Designing a minibinder against a bacterial four helix bundle protein

Target sequence: MLLKEAWRKRRYKAAFVAKLNDAESEACETQVWLEFALKCSYVEEELAHRLERKYDHIIGQLVLMISEPEKWVIP

Starting binder sequence: SSWREILREVLEALKELIENLEELIQLTDVLKRRAEKKLKAVEKKIKKTGSEDLAKKAKKIKQAIIALDKVKEYLKRILEIFEEMSEMTEEQLE

Folding the sequences together gives this model.
Amino acid sequence: MLLKEAWRKRRYKAAFVAKLNDAESEACETQVWLEFALKCSYVEEELAHRLERKYDHIIGQLVLMISEPEKWVIP
Amino acid sequence: SSWREILREVLEALKELIENLEELIQLTDVLKRRAEKKLKAVEKKIKKTGSEDLAKKAKKIKQAIIALDKVKEYLKRILEIFEEMSEMTEEQLE
């Protein structure tokens, strides 16, 4: 592997991890507002459940990506 | 190579995340529009009755609509981040 290719890979990993952290931060804000919206109890229960399940699924995928450090750690 | 294979797996995961997020944004809009319909119905009843209880309900519906707009705003920010990550990953594969 050329030294430039190793540097390019390292730069990509650093930027990717930074964006994962940004997405996690935005997800925390989303969760706060979602919980507030759903507490207002005028929202149709079935639609609220679909929203929560789909949000939880997306968060689960994000958490899995963040917890795979071997893919993103530079050797 | 193993690295290119990892990048293709990441790209597929991002594609799935983007699709799910777009569906979630659409569902958030459906919930908001239904809340707006309910608000209008409650406001008509307030005009007829002057009910304090209905006025409290209308305030809560208004707050939820604001919160759903915030949810949509933040989900769109996440979508932009995932789209940027997808673009980065495609460039890394080139």

All structures and outcomes here are computed by modelling and have not been checked by experiment.

1. What do the binder mutations A64G and Y74H do to the starting design, our first parent? Prediction: Computed binding goes up, and this variant becomes the parent. On the binder's second helix, H74 gives up tyrosine's contact with target W33 but hydrogen bonds to target E26. G64 only grazes the target near C40, where alanine rested against C40 and Y42. The new bond or the extra room may help, but this step cannot separate them.

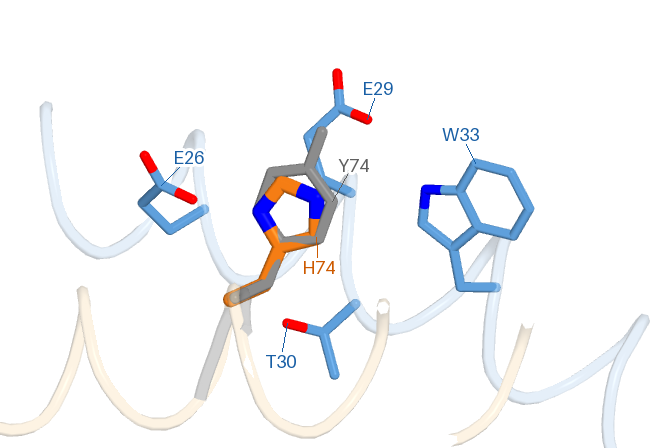
Y74H beside target E26, E29, T30 and W33, with the old side chain gray, the new one orange and target residues blue. Dashes in these pictures mark polar contacts in a single prediction; the description keeps to bonds found in a majority of the models.

2. How does the binder fare with N20D and L31A in its first helix? Prediction: It scores about level with the parent, which stays. D20 trades a hydrogen bond to target Q61 for one to H57 and a salt bridge with K54. A31 keeps target L47 but cannot reach V43 or L51. A polar gain may offset lost packing, or both may matter little.

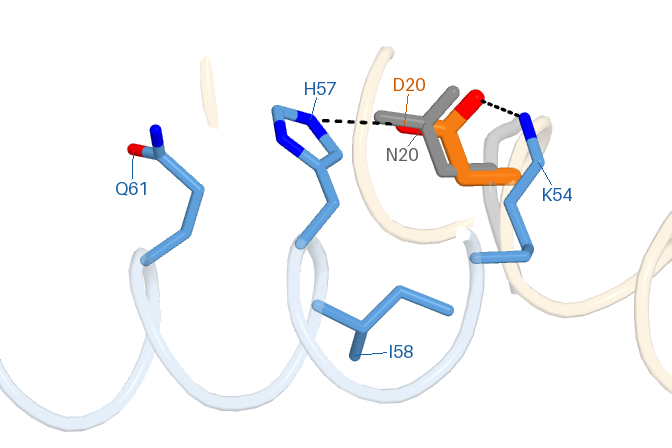
N20D with target K54, H57, I58 and Q61.

3. What follows from K60S and M88D in the second helix? Prediction: Computed binding holds steady, and neither is kept. S60 hydrogen bonds to the backbone of target C40, which lysine only brushed. D88 loses methionine's contacts with target A15 and F16 but forms a salt bridge with K19, suggesting that charge pairing can stand in for packing here.

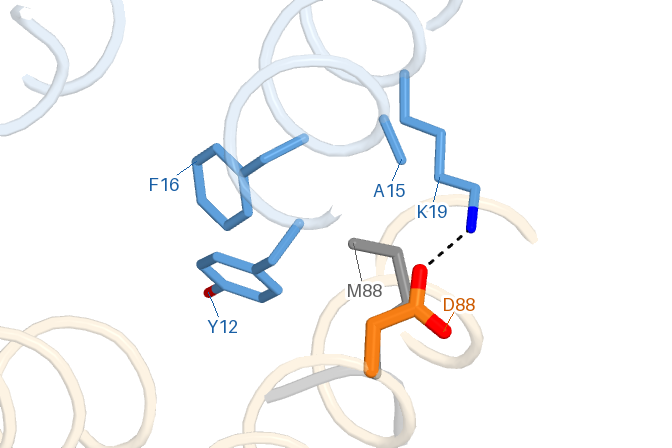
M88D with target Y12, A15, F16 and K19.

4. What is the effect of E23L, A35Q and K38R along the first helix? Prediction: Predicted binding is weaker, so the parent stays. Q35 and R38 both hydrogen bond to the backbone of target Y42, and R38 pairs with target E44. L23 loses the salt bridge with target K54 and hardly meets that residue. A nonpolar group beside lysine, or the burial of polar groups at the loop, may outweigh the new bonds.

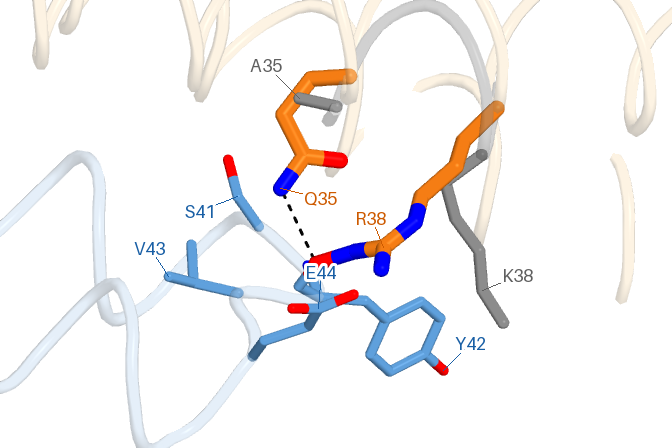
K38R and A35Q with target S41, Y42, V43 and E44.

5. What happens with three valines, L27V, L68V and I81V? Prediction: The variant scores below the parent and is dropped. V27 exchanges target R50 for L47, V68 almost loses target A37, and V81 retains target K19 without D22 or A23. Valine is shorter and less suited to helices, so both reach and helix stability may suffer.

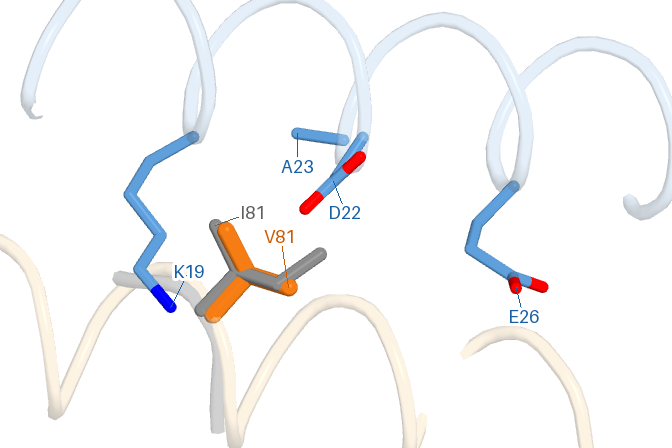
I81V with target K19, D22, A23 and E26.

6. How do V71I and R77L in the second helix compare with the parent? Prediction: Computed binding is essentially unchanged, and the parent stays. I71 sits against target W33 and L34 as valine did. L77 still touches target E26 but cannot form arginine's salt bridge, which therefore seems dispensable in this setting.

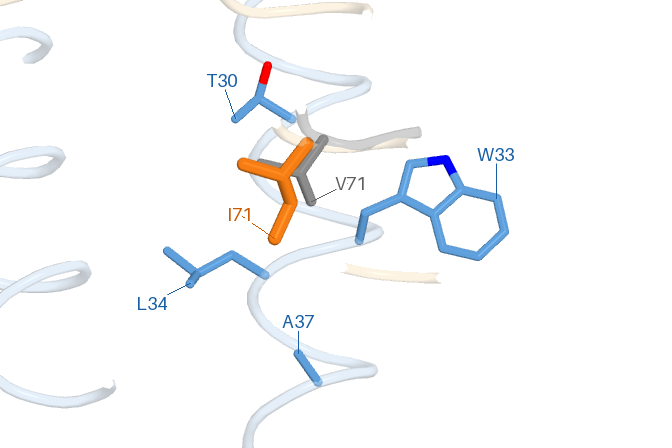
V71I with target T30, W33, L34 and A37.

7. What comes of L21F and G64D, one in each helix? Prediction: Computed binding goes down sharply, and both are discarded. F21 meets target I58, just as leucine did. D64 presses against target C40, putting a charge where glycine left room, with no salt bridge to compensate. That is a plausible cause, although the bulkier F21 may contribute.

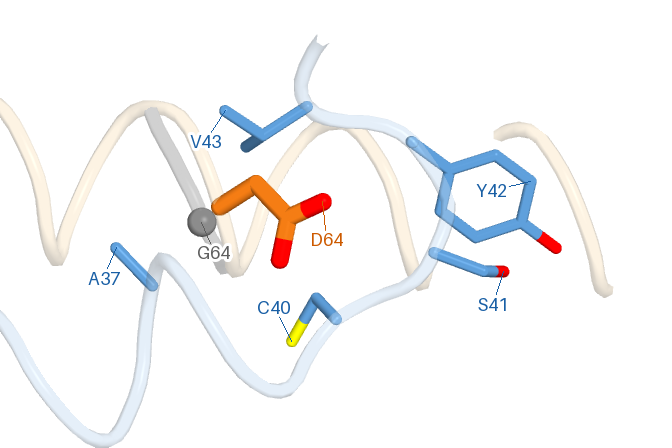
G64D with target A37, C40, S41, Y42 and V43.

8. Do F82I and M88I in the second helix change the outcome? Prediction: The variant scores much like the parent, which is retained. Both residues at binder position 82 only skim target A23 and L62. I88 preserves methionine's contacts with target Y12, A15, F16 and K19, so one nonpolar side chain appears to replace another.

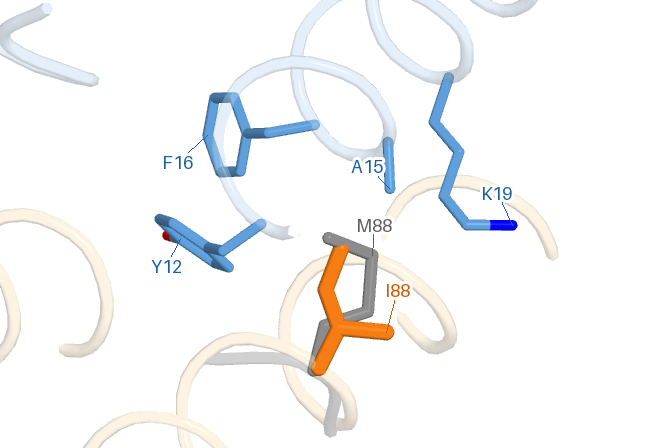
M88I with target Y12, A15, F16 and K19.

9. What do E9R, V10T and E23D do in the first helix? Prediction: Predicted binding is stronger, and all three enter the new parent. R9 replaces a salt bridge to target K71 with a hydrogen bond to its backbone, despite the nearby like charge. T10 keeps target F16 and hydrogen bonds to the backbone of W72. D23 touches target K54 without a salt bridge. Binder I6 and A13 also settle against target W72, and binder L17 against target M65. Backbone bonding may seat this helix better, though no mutation is tested alone.

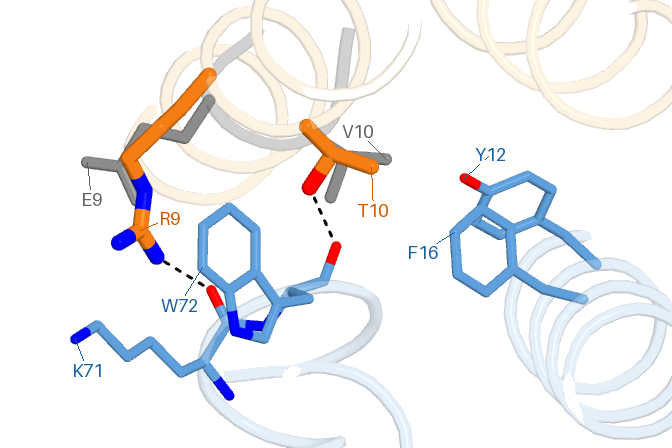
V10T and E9R with target Y12, F16, K71 and W72.

10. Where do D23S and A67G leave the design? Prediction: Computed binding stays about the same, so neither is adopted. S23 hydrogen bonds to target K54. In the second helix, G67 retains only faint contact with target W33, F36 and A37. Either alanine's methyl group adds little, or the serine makes up for its loss.

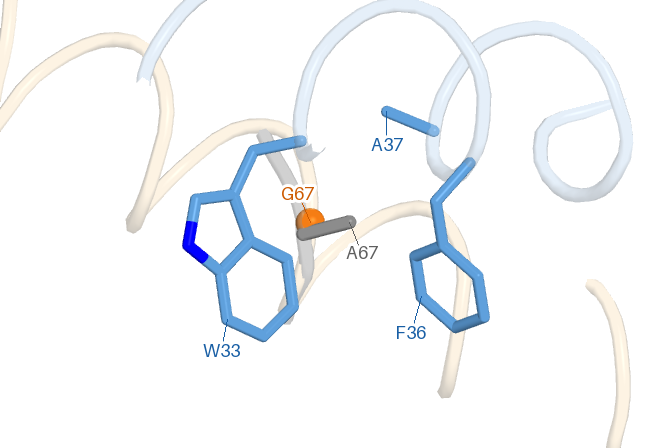
A67G with target W33, F36 and A37.

11. What results from L75I and F82L in the second helix? Prediction: The design scores below the parent and is set aside. I75 keeps target T30 but loses Y55, while L82 remains marginal, near target L62. Since isoleucine was tolerated at 82 in step 8, the altered branching at 75 is the likelier cause.

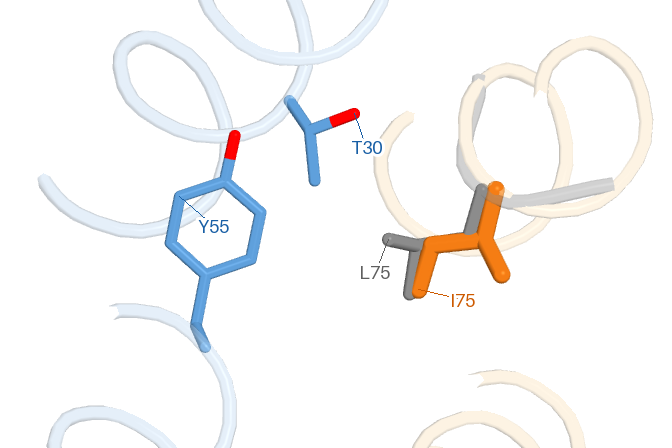
L75I with target T30 and Y55.

12. How do W3Y and M88E, near opposite ends of the binder chain, perform? Prediction: Computed binding shows no real change, and the parent stays. The smaller Y3 keeps target K9 and P75 but loses Y12, V73 and I74. E88 gives up target A15 and F16 and pairs with K19, while binder E84 loses its own bridge to that lysine. The contacts do not explain why these losses cost so little.

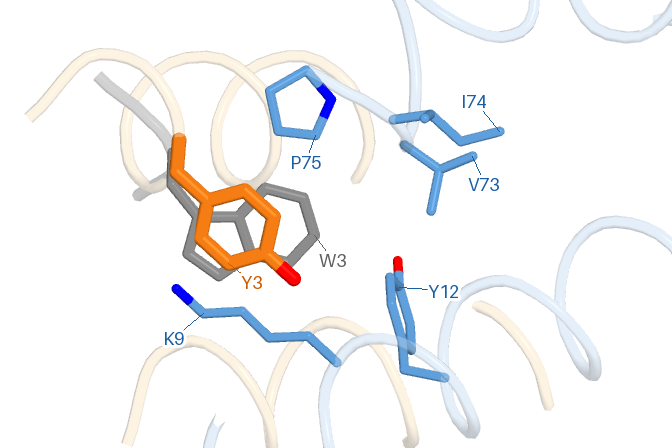
W3Y with target K9, Y12, V73, I74 and P75.

13. What do A67F and M85N bring to the second helix? Prediction: Predicted binding is weaker, and neither is kept. F67 adds contact with target C40, but binder Q63 loses target F36. N85 hydrogen bonds to the backbone of target F16 and no longer reaches L20. Crowding at 67, or a short polar residue in the nonpolar site at 85, could be responsible.

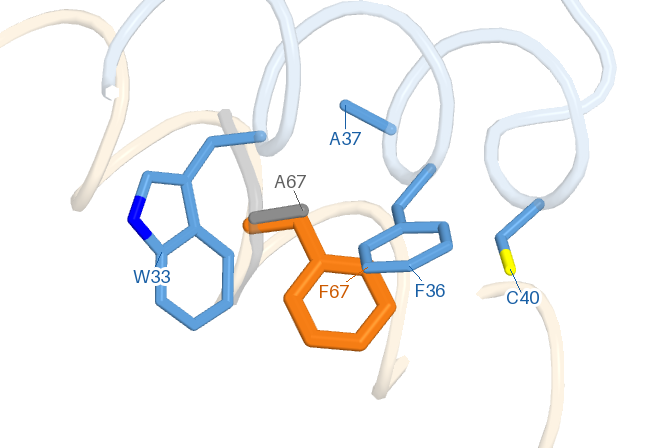
A67F with target W33, F36, A37 and C40.

14. How does the combination of L27I, R34H and M85F fare? Prediction: It scores far below the parent and is dropped. I27 retains target R50 and L51. H34, in the first helix, loses the salt bridge to target E44 and the contact with L47. F85 exchanges target K19 for Y12, while binder T10 and L14 both lose target F16. The rigid ring may disturb packing around F16, but the lost bridge could matter too.

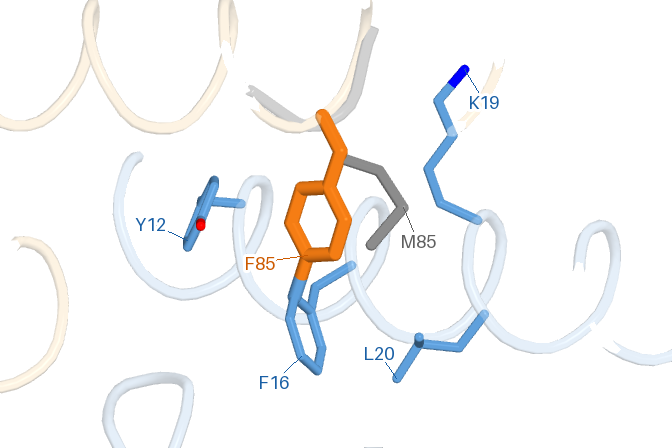
M85F with target Y12, F16, K19 and L20.

15. What happens with D23E, K38I and I65L? Prediction: Computed binding is about equal to the parent's, and none is carried forward. E23 restores the salt bridge with target K54, I38 shifts from target Y42 to V43, and binder position 65 makes no lasting target contact with either residue. The K54 bridge thus seems optional.

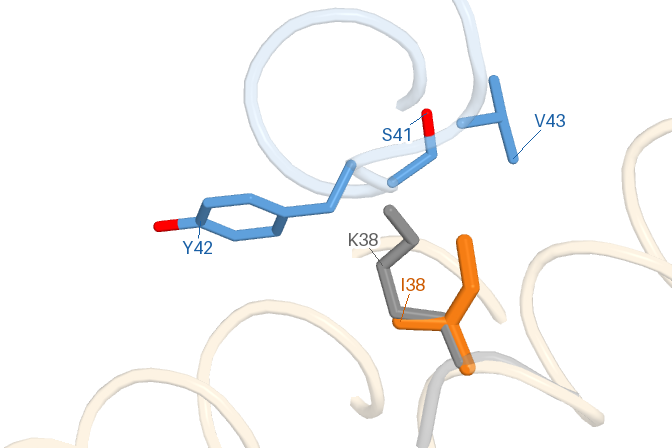
K38I with target S41, Y42 and V43.

16. What is the effect of K57M and K70M in the second helix? Prediction: The variant scores on a par with the parent, which stays. M57 lies against target Y42 and M70 against target W33, as the lysines did. These rings probably need only a stretch of nonpolar chain, which both residue types supply.

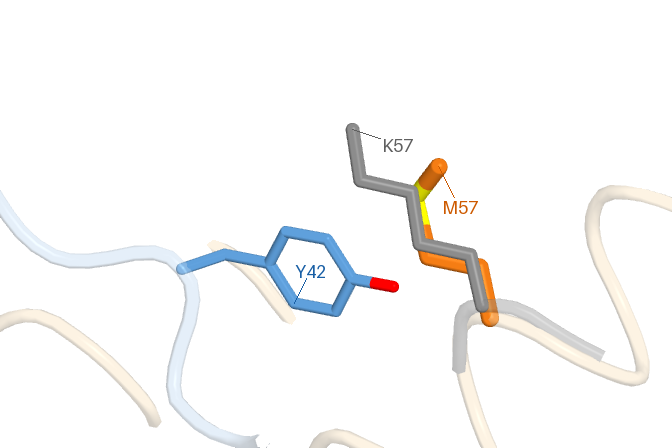
K57M with target Y42.

17. What follows from L24K, R77K and M88E? Prediction: Computed binding goes down, and the parent is retained. K24 brings a charge to the largely nonpolar patch around target Y55 and I58 and loses L51, while binder L17 and N20 lose target I58. K77 lacks the bridge to target E26, and E88 pairs with target K19. Loss of that bridge and M88E were tolerated in steps 6 and 12, making L24K the main suspect.

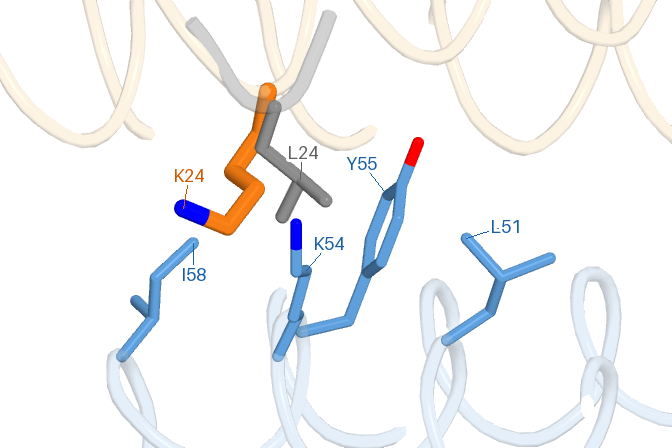
L24K with target L51, K54, Y55 and I58.

18. How do L27M, I61L and Q63I compare with the parent? Prediction: Computed binding hardly moves, and none is adopted. M27 keeps target R50 and L51 and adds K54. L61 adds target S41 alongside Y42, and I63 moves from target F36 to C40. These contacts may be too peripheral to help, or may be offset as binder L17 loses target M65 and binder A67 loses target W33.

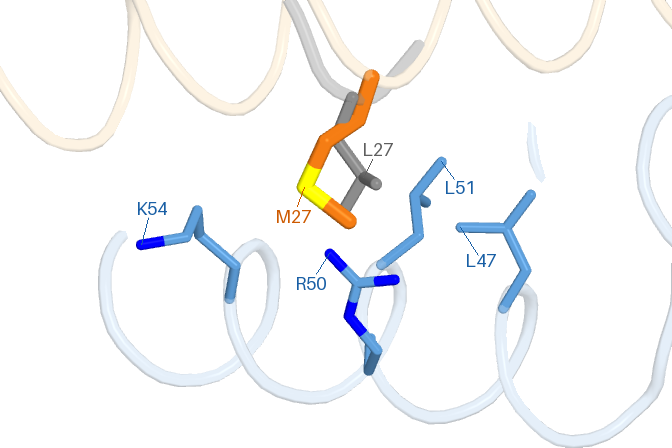
L27M with target L47, R50, L51 and K54.

The best design is the one from step 9, carrying E9R, V10T, E23D, A64G and Y74H. It scores above the starting design, and its interface is modelled with confidence.

Final binder sequence: SSWREILRRTLEALKELIENLEDLIQLTDVLKRRAEKKLKAVEKKIKKTGSEDLAKKAKKIKQGIIALDKVKEHLKRILEIFEEMSEMTEEQLE

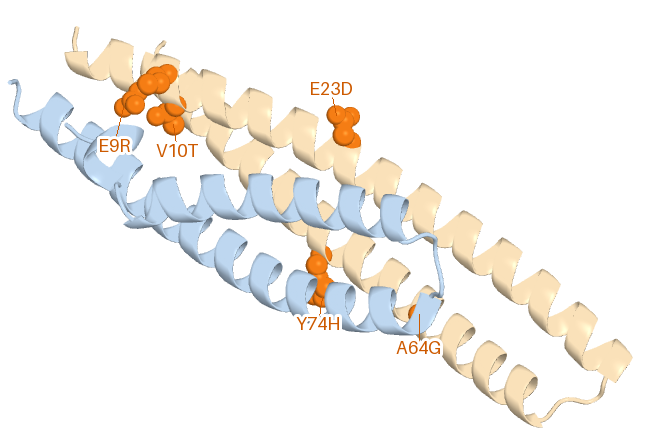
The final complex, with the target pale blue, the binder pale orange and side chains that differ from the start as orange spheres.

What does this target want from a binder? The predictions favor two helices with well-fitted nonpolar faces. On the first, binder L14, L17, L21, L24, L27 and L31 cover a strip running from target F16 and M65 through I58 to L51 and L47. On the second, binder V71, L75, I78, I81 and M85 follow the target from L34 back to F16. Leucine is favored at binder 24 and 75, isoleucine at 81, and flexible methionine at 85. Leucine or methionine suits 27.

Among polar contacts, the predictions favor binder H74 bonding to target E26, and binder R9 and T10 bonding to the backbone of target K71 and W72. Binder R34 is best left paired with target E44. Binder 64 and 67 appear to suit small residues, while 88 accepts nonpolar or acidic ones and 23 accepts acidic residues or serine.

The changes to avoid are charge at binder 24 or 64, asparagine or phenylalanine at 85, and valine or isoleucine in place of leucine at 27, 68 or 75. These preferences are inferred from mutations made in combination, and extra salt bridges or hydrogen bonds did not reliably raise predicted binding.